The target is a lipocalin-like domain-containing protein from Chloroflexota, and the sequence used here may represent only one domain of it. Its binding site combines largely hydrophobic strand residues with the loops around them.

Target sequence: MEKPDNPIIGKWQQPVGQPYAGLWFEFNLDGTFQAVYTEMGVTSAGTFIVSEDQIYLDQTQHSFGLIGKFEGRFKIDSASLLMSRGNAGEKAPVDLSKARLYLKQ

The starting design is a 68-residue minibinder: MRRMSKEEAIREAREIMSRMGPRLRRKVLKSFELLLKIAEKKNLTGEQIWELFRHIYLFHKGKYKGLF

The predicted pose of the binder on its target:
């Protein structure tokens, strides 16, 4: 059985010009994710699910214990990911106007 | 961007926490203590400590979108 393509799988890093340049997410085939911002020593991890243009993160690990569920919205165009996340426990943002840019690594 | 010493950032964070109700303050302080351990290990600047404290505070107020 052929696996459907999931374009969010992989590693994505905020480029120079973004507020947290160098911060990266990795989304794995097994449904896990991690995020790392080495400059400040902040890490997080958990699981994710994608449905259409929305992403659902269950953040179960965080450097400062900031555990919670987040809903986000994303768009992928070639090697670019725009992703915006709502507050913990709230619905995804209605659009990508405040999304951050990531580039596929 | 205004420079902040580590001492200034910690003092300002503690001032904000002193104005919280005791349940919220306990949660924020627990996360802040973890932040301070990382700040020592990574030798974070006062500006970085202040920024991460803001994230902790916003999270426990239900207003946090993360670094993402």
């Amino acid at each position: 059985m052929e696996k459907p393509d999931n374009p969010i799988i992989g590693k994505w890093q905020q480029p120079v010009g973004q507020p947290y340049a160098g911060l990266w997410f990795e989304f794995n085939l097994d449904g896990t994710f991690q995020a790392v911002y080495t400059e400040m020593g902040v890490t997080s991890a958990g699981t994710f699910i994608v449905s259409e243009d929305q992403i659902y993160l269950d953040q179960t690990q965080h450097s400062f214990g900031l555990i919670g569920k987040f809903e986000g919205r994303f768009k992928i165009d070639s090697a670019s990911l725009l992703m915006s996340r709502g507050n913990a426990g709230e619905k995804a943002p209605v659009d990508l106007s405040k999304a951050r840019l990531y580039l596929k690594q | 961007m205004r420079r902040m010493s580590k001492e200034e950032a910690i003092r300002e964070a503690r001032e904000i926490m002193s104005r919280m109700g005791p349940r919220l303050r306990r949660k924020v302080l627990k996360s802040f203590e973890l932040l301070l351990k990382i700040a020592e290990k990574k030798n974070l600047t006062g500006e970085q400590i202040w920024e991460l404290f803001r994230h902790i505070y916003l999270f426990h107020k239900g207003k946090y979108k993360g670094l993402f």

The binder's second and third helices surround target F64 and reach target M40, Y20, L66 and I67. Its C-terminal tail runs past target R85 to A88 and rests against the strands. All structures and binding outcomes that follow are computed rather than measured. Each variant is compared with the working design, the best one so far, from which it is made.

Variant L35Y/G66R, scored against the target, shows a large predicted loss in affinity. In helix 2, the tyrosine keeps the leucine's contact with target F64. In the tail, R66 forms a backbone hydrogen bond to target R85, which glycine only grazed, but binder K65 loses its own. Binder I38 also leaves target F64, so the added bulk may unsettle the fit.

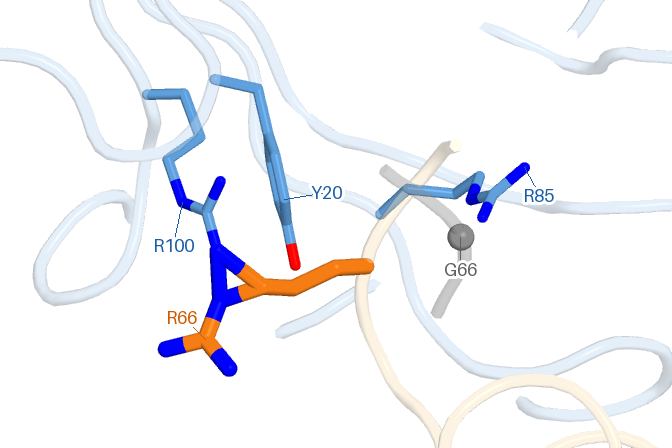
G66R with target Y20, R85 and R100; in the close-ups, old side chains are gray, new ones orange and target residues blue. Only one of the repeated predictions is pictured each time, with dashes for its possible hydrogen bonds; only those that persist from model to model count as bonds in the text.

With L52R, K63T and F68V, the binder is expected to bind far less tightly. In helix 3, R52 hydrogen-bonds to the backbone of target M40 but gives up target V42, while binder position 63 remains peripheral. The small terminal valine loses the phenylalanine's packing against target L23, F25, A35 and R85, a plausible cost on so hydrophobic a surface.

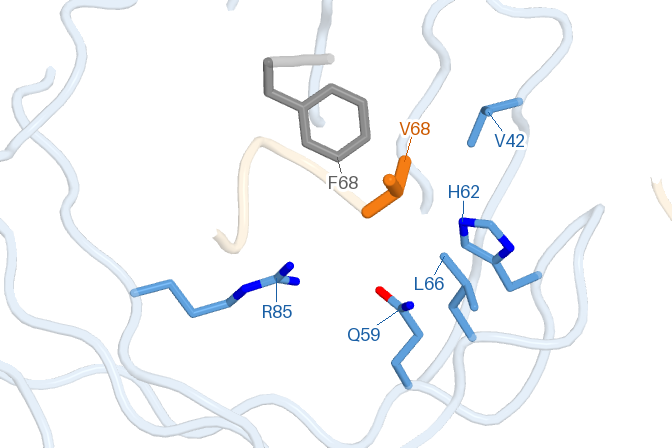
F68V with target V42, Q59, H62, L66 and R85, the old binder laid onto the new pose.

The K42Q/L44V variant is predicted to bind less avidly than the working design. At the end of helix 2, K42 hydrogen-bonds to the backbone of target T38, and L44 in the next loop lies against target M40. Both replacements seem too short to do more than brush these residues.

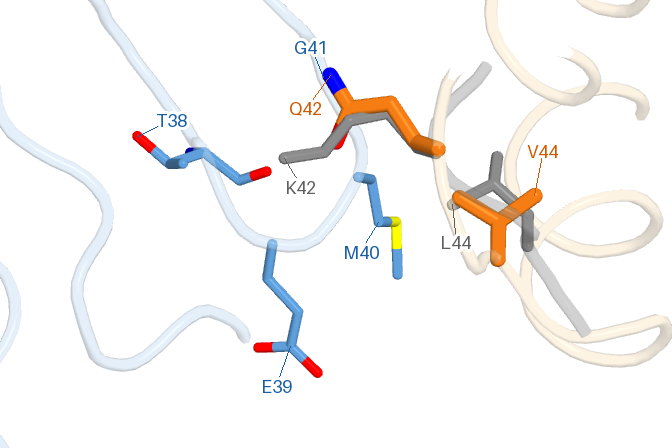
K42Q and L44V with target T38, E39, M40 and G41.

For variant L44A/I56E/F68S, predicted affinity decreases sharply, and the model cannot place the binder reliably. The swaps remove hydrophobic side chains from target M40, F64 and the strands, respectively. A carboxylate beside target F64 is probably unfavorable too.

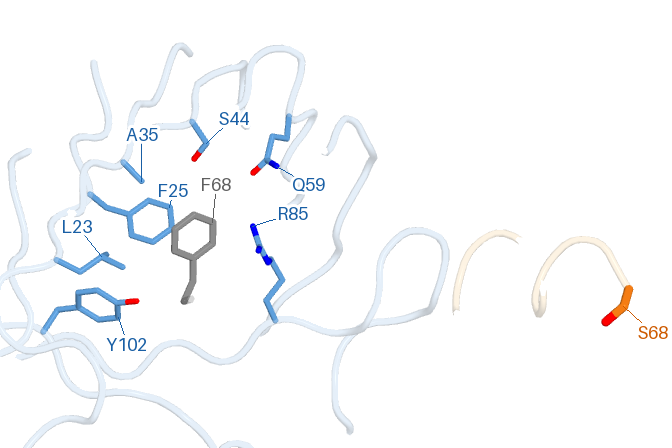
F68S laid onto the earlier pose, with target L23, F25, A35, Q59 and R85.

Applying L52G and L58K yields a binder predicted to be tighter, which becomes the working design. Glycine nearly abandons the leucine's contacts with target M40, V42 and F64, and binder position 58 makes no steady contact before or after. Binder F68, however, moves from target F25 to Y20 and Y37. The vacated space may let the tail settle differently, though neither swap is tested alone.

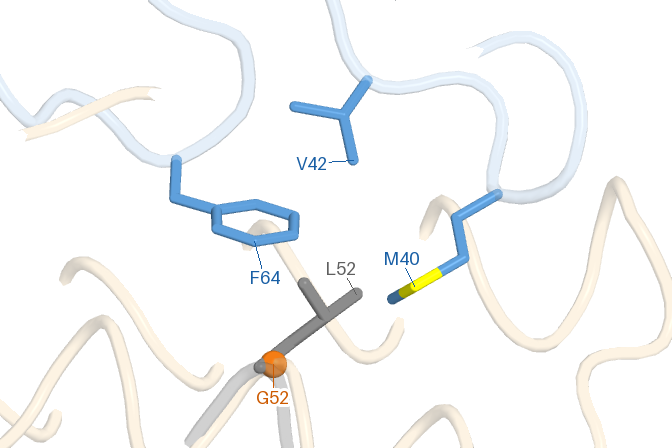
L52G with target M40, V42 and F64.

Variant I38V/K65L shows essentially no change in predicted affinity. The valine in helix 2 keeps target F64 and exchanges target S63 for G41. In the tail, leucine gives up the lysine's packing against target R85, which therefore appears dispensable here.

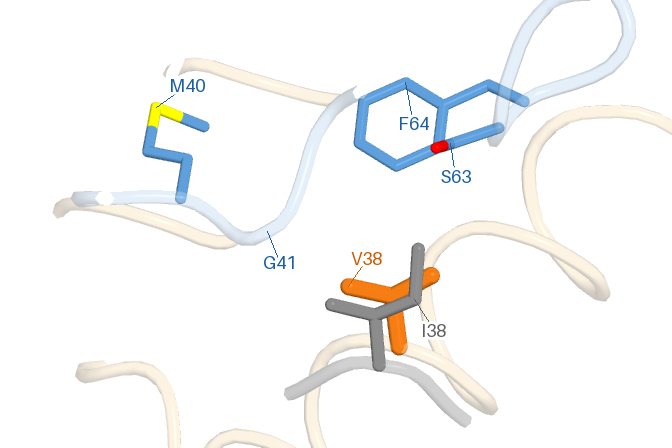
I38V with target M40, G41, S63 and F64.

With F59Y and F68R, binding is expected to be much weaker. In helix 3, Y59 retains target L66, I67 and F70, reaches A88 and hydrogen-bonds to the I67 backbone. But R68 finds no steady partner where phenylalanine touched target Y20, Y37 and M40, and the pose shifts. A charge probably suits that nonpolar patch poorly.

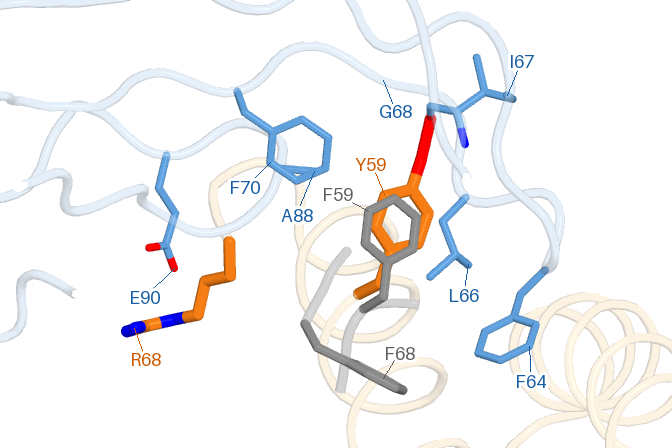
F59Y and F68R with target F64, L66, I67, F70 and A88.

The F32L/L34K/F59H variant is predicted to bind far less avidly, and its position on the target is uncertain. Before the swaps, binder L34 touches target F64 and binder F59 covers target L66, I67 and F70, whereas binder F32 has no steady contact. The loss cannot be assigned to any one of them.

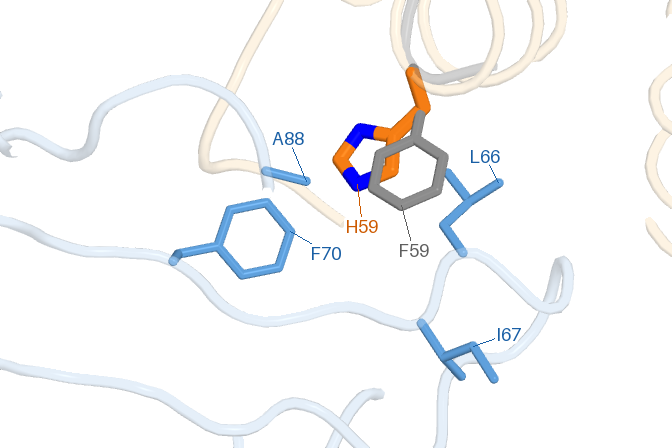
F59H laid onto the earlier pose, with target L66, I67, F70 and A88.

For variant Q48V/F59V, computed affinity falls steeply. In helix 3, V48 touches target M40 as glutamine did, but V59 keeps only target L66, apparently lacking the ring's reach to I67 and F70. Binder E51 and H55 also lose contacts with target Y20.

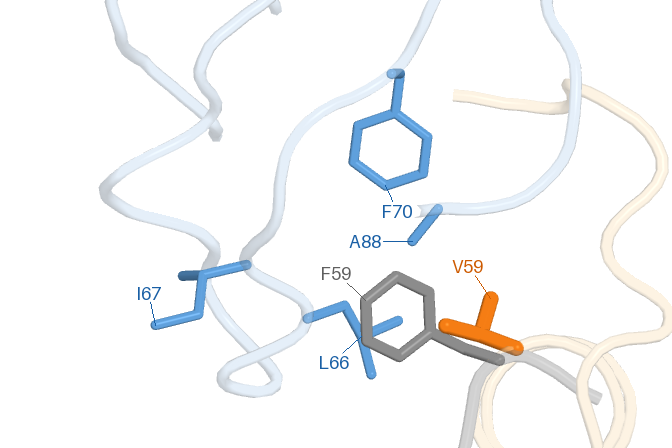
F59V with target L66, I67, F70 and A88.

Applying Q48F and H60A yields a binder predicted to be about equivalent to the working design. F48 keeps target M40 and adds E39, while A60 gives up only a glancing contact with target L66. Gains and losses elsewhere seem to balance, and the working design is retained.

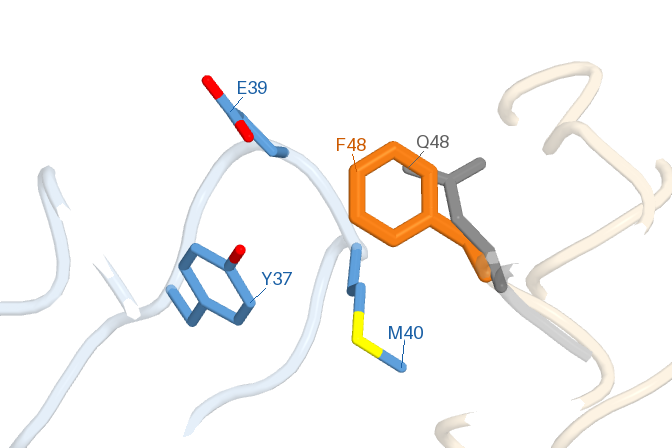
Q48F with target Y37, E39 and M40.

Variant M17I/F59H/G62A shows a large predicted loss in affinity, with no dependable bound arrangement. Binder M17 lies in helix 1 without steady target contact, and H59 again replaces the ring on target L66, I67 and F70. Binder G62 hydrogen-bonds through its backbone to target N87, perhaps in a conformation that alanine adopts less easily.

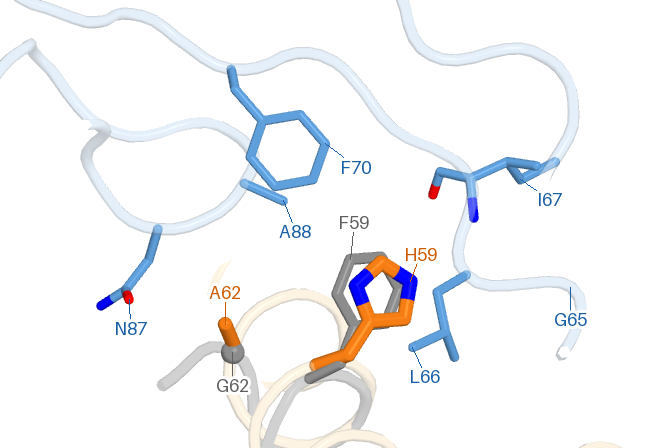
F59H and G62A laid onto the earlier pose, with target L66, I67, F70, N87 and A88.

With L34S, I56W and K65R, the binder is expected to bind much less tightly, and the model settles on no pose. Binder L34 and I56 both flank target F64, so serine may leave a gap while tryptophan crowds the ring. R65 keeps the charge of the lysine that lies against target R85.

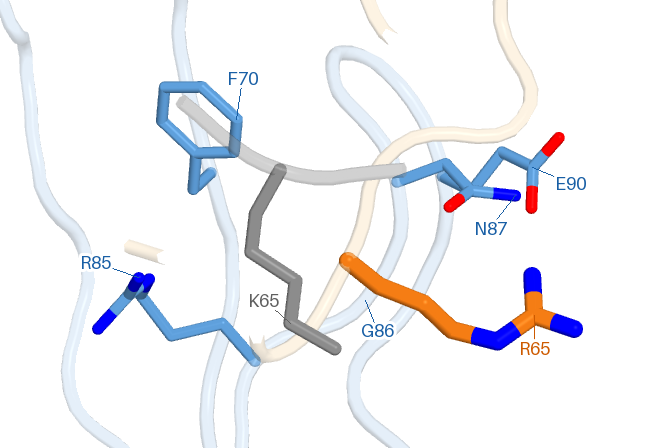
K65R laid onto the earlier pose, with target F70, R85, G86, N87 and E90.

The K6R/I38E/F68I variant is predicted to bind less avidly. Binder position 6 stays clear of the target, and E38 keeps target S63 and F64 but brings a charge to the aromatic ring. I68 holds target Y37 and trades Y20 and M40 for L23, A35 and V42. Binder E51 also lets go of target Y20, which may contribute.

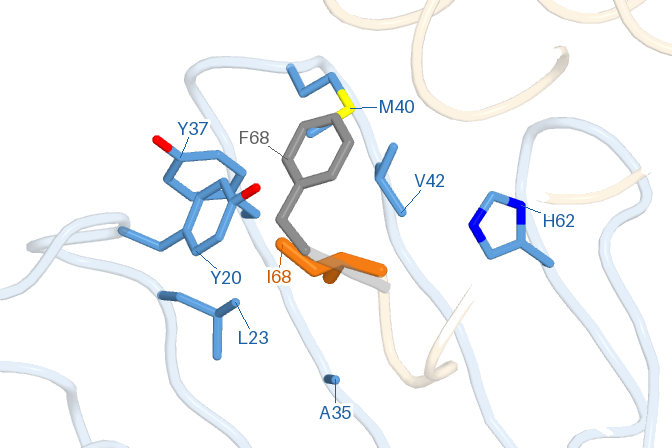
F68I with target Y20, L23, A35, Y37, M40 and V42.

For variant L35M/L44H/Q48Y, predicted affinity decreases. M35 still meets target F64, H44 and Y48 still meet target M40, and the tyrosine adds a hydrogen bond to the M40 backbone. The cost may lie along helix 3, where binder E51 and H55 lose contacts with target Y20.

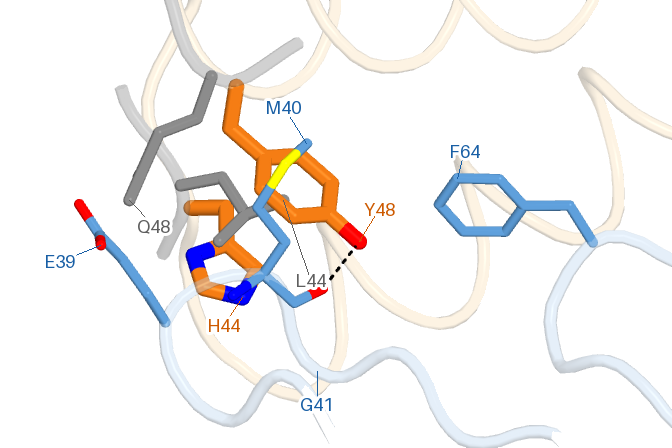
Q48Y and L44H with target E39, M40, G41 and F64.

Applying L44W and G62E yields a far looser binder in the prediction. Tryptophan extends the leucine's contact with target M40 to V42 and F64 and hydrogen-bonds to the M40 backbone. E62, however, loses the glycine's backbone bond to target N87, again suggesting that the turn into the tail needs glycine.

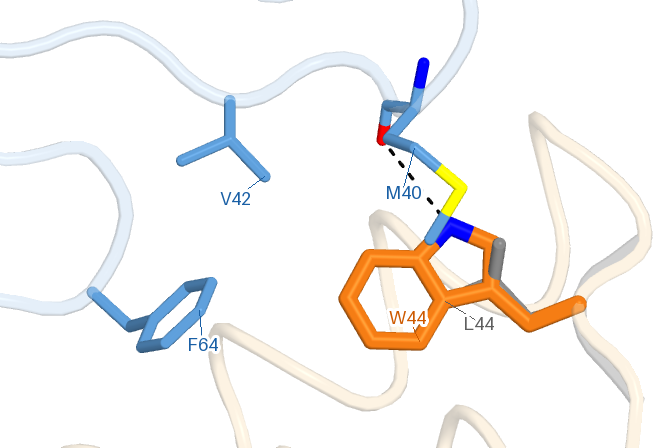
L44W with target M40, V42 and F64, the old binder laid onto the new pose.

Variant S31E/K65A shows a large computed loss in affinity and cannot be placed with confidence. In helix 2, S31 sits against target F64 and hydrogen-bonds to its backbone, a role for which glutamate is probably too long and ill charged. A65 shortens the side chain on target R85, but the earlier tolerance of leucine there points more toward S31E.

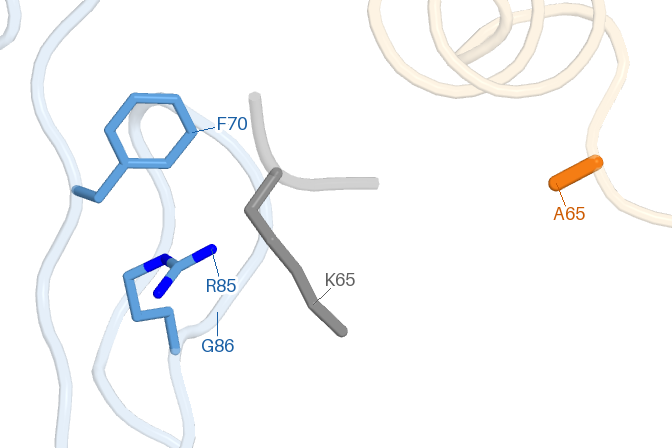
K65A laid onto the earlier pose, with target F70, R85 and G86.

With S31L, L67E and F68A, binding is expected to be far weaker, and no reliable pose emerges. Leucine lacks the serine hydroxyl beside target F64. In the tail, glutamate replaces a leucine resting on target A35 and V42, and alanine removes the ring on target Y20, Y37 and M40. Any of these could be costly.

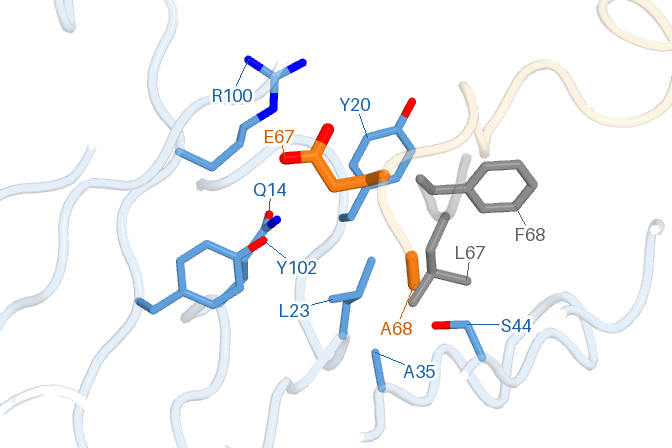
L67E and F68A with target Y20, L23, A35, S44 and R100.

The L34K/T45S/F59H variant is predicted to bind more avidly and becomes the working design. K34 still packs against target F64, presumably through its aliphatic stem, and binder position 45 stays off the interface. H59 keeps target L66 and exchanges packing on I67 and F70 for a hydrogen bond to the I67 backbone. Binder Y64 gains a hydrogen bond to target Q59, and binder L67 reaches target F25.

Since L34K and F59H fared badly alongside F32L, their effect depends on context. Binder F32 may support the fold, or T45S may help, but the contacts do not distinguish these possibilities.

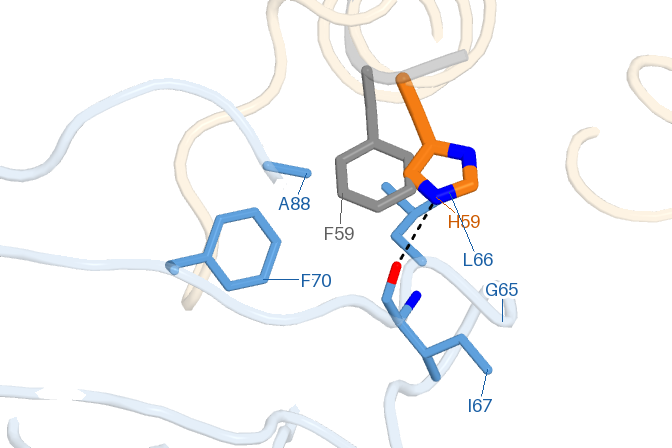
F59H with target G65, L66, I67, F70 and A88.

For variant Y64F/G66H, predicted affinity drops sharply and the bound arrangement becomes uncertain. Binder Y64 lies against target L66 and F70, and phenylalanine lacks the hydroxyl that presumably bonds to target Q59. Histidine replaces a glycine whose backbone bonds to target R85 and, like arginine earlier, may be too bulky there.

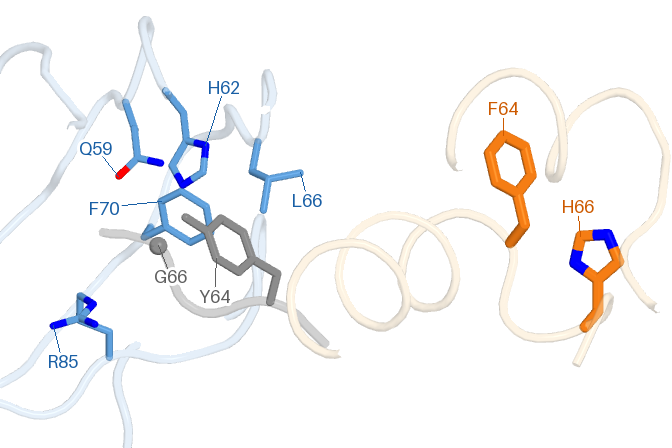
Y64F and G66H laid onto the earlier pose, with target Q59, H62, L66, F70 and R85.

The best design overall carries L34K, T45S, L52G, L58K and F59H. Its modelled interface is confident, and it is predicted to bind far more tightly than the starting design.

Final sequence: MRRMSKEEAIREAREIMSRMGPRLRRKVLKSFEKLLKIAEKKNLSGEQIWEGFRHIYKHHKGKYKGLF

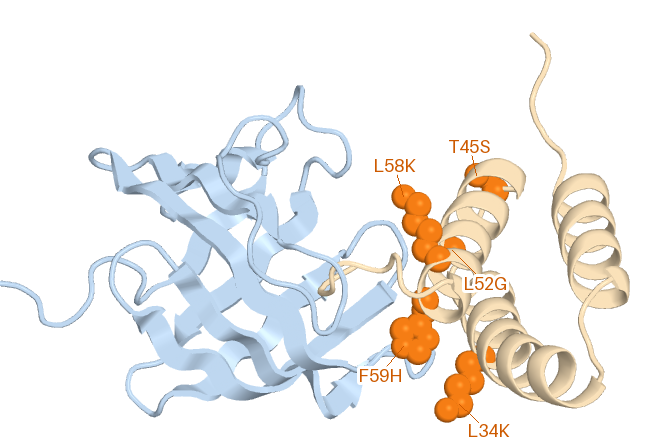
The final complex, with the target pale blue, the binder pale orange and side chains that differ from the start as orange spheres.

The predictions favor a binder that surrounds target F64 with a small hydrogen-bonding serine at 31 and aliphatic surface at 34, 35, 38 and 56, where a lysine stem can serve at 34. Binder K42 and L44 hold the target loop from T38 to M40, while binder E51, R54 and H55 engage target Y20. Position 59 appears to suit a ring against target L66, with histidine also able to bond to the I67 backbone, and position 52 can do without a side chain.

In the binder's tail, the predictions favor glycines at 62 and 66, a tyrosine at 64 reaching target Q59, and hydrophobic L67 and F68 against the strands. Because every variant combines swaps, the cautions are inferences: avoid acidic residues beside target F64, small or charged residues at the last two positions, and added hydrogen bonds that come at the expense of existing packing.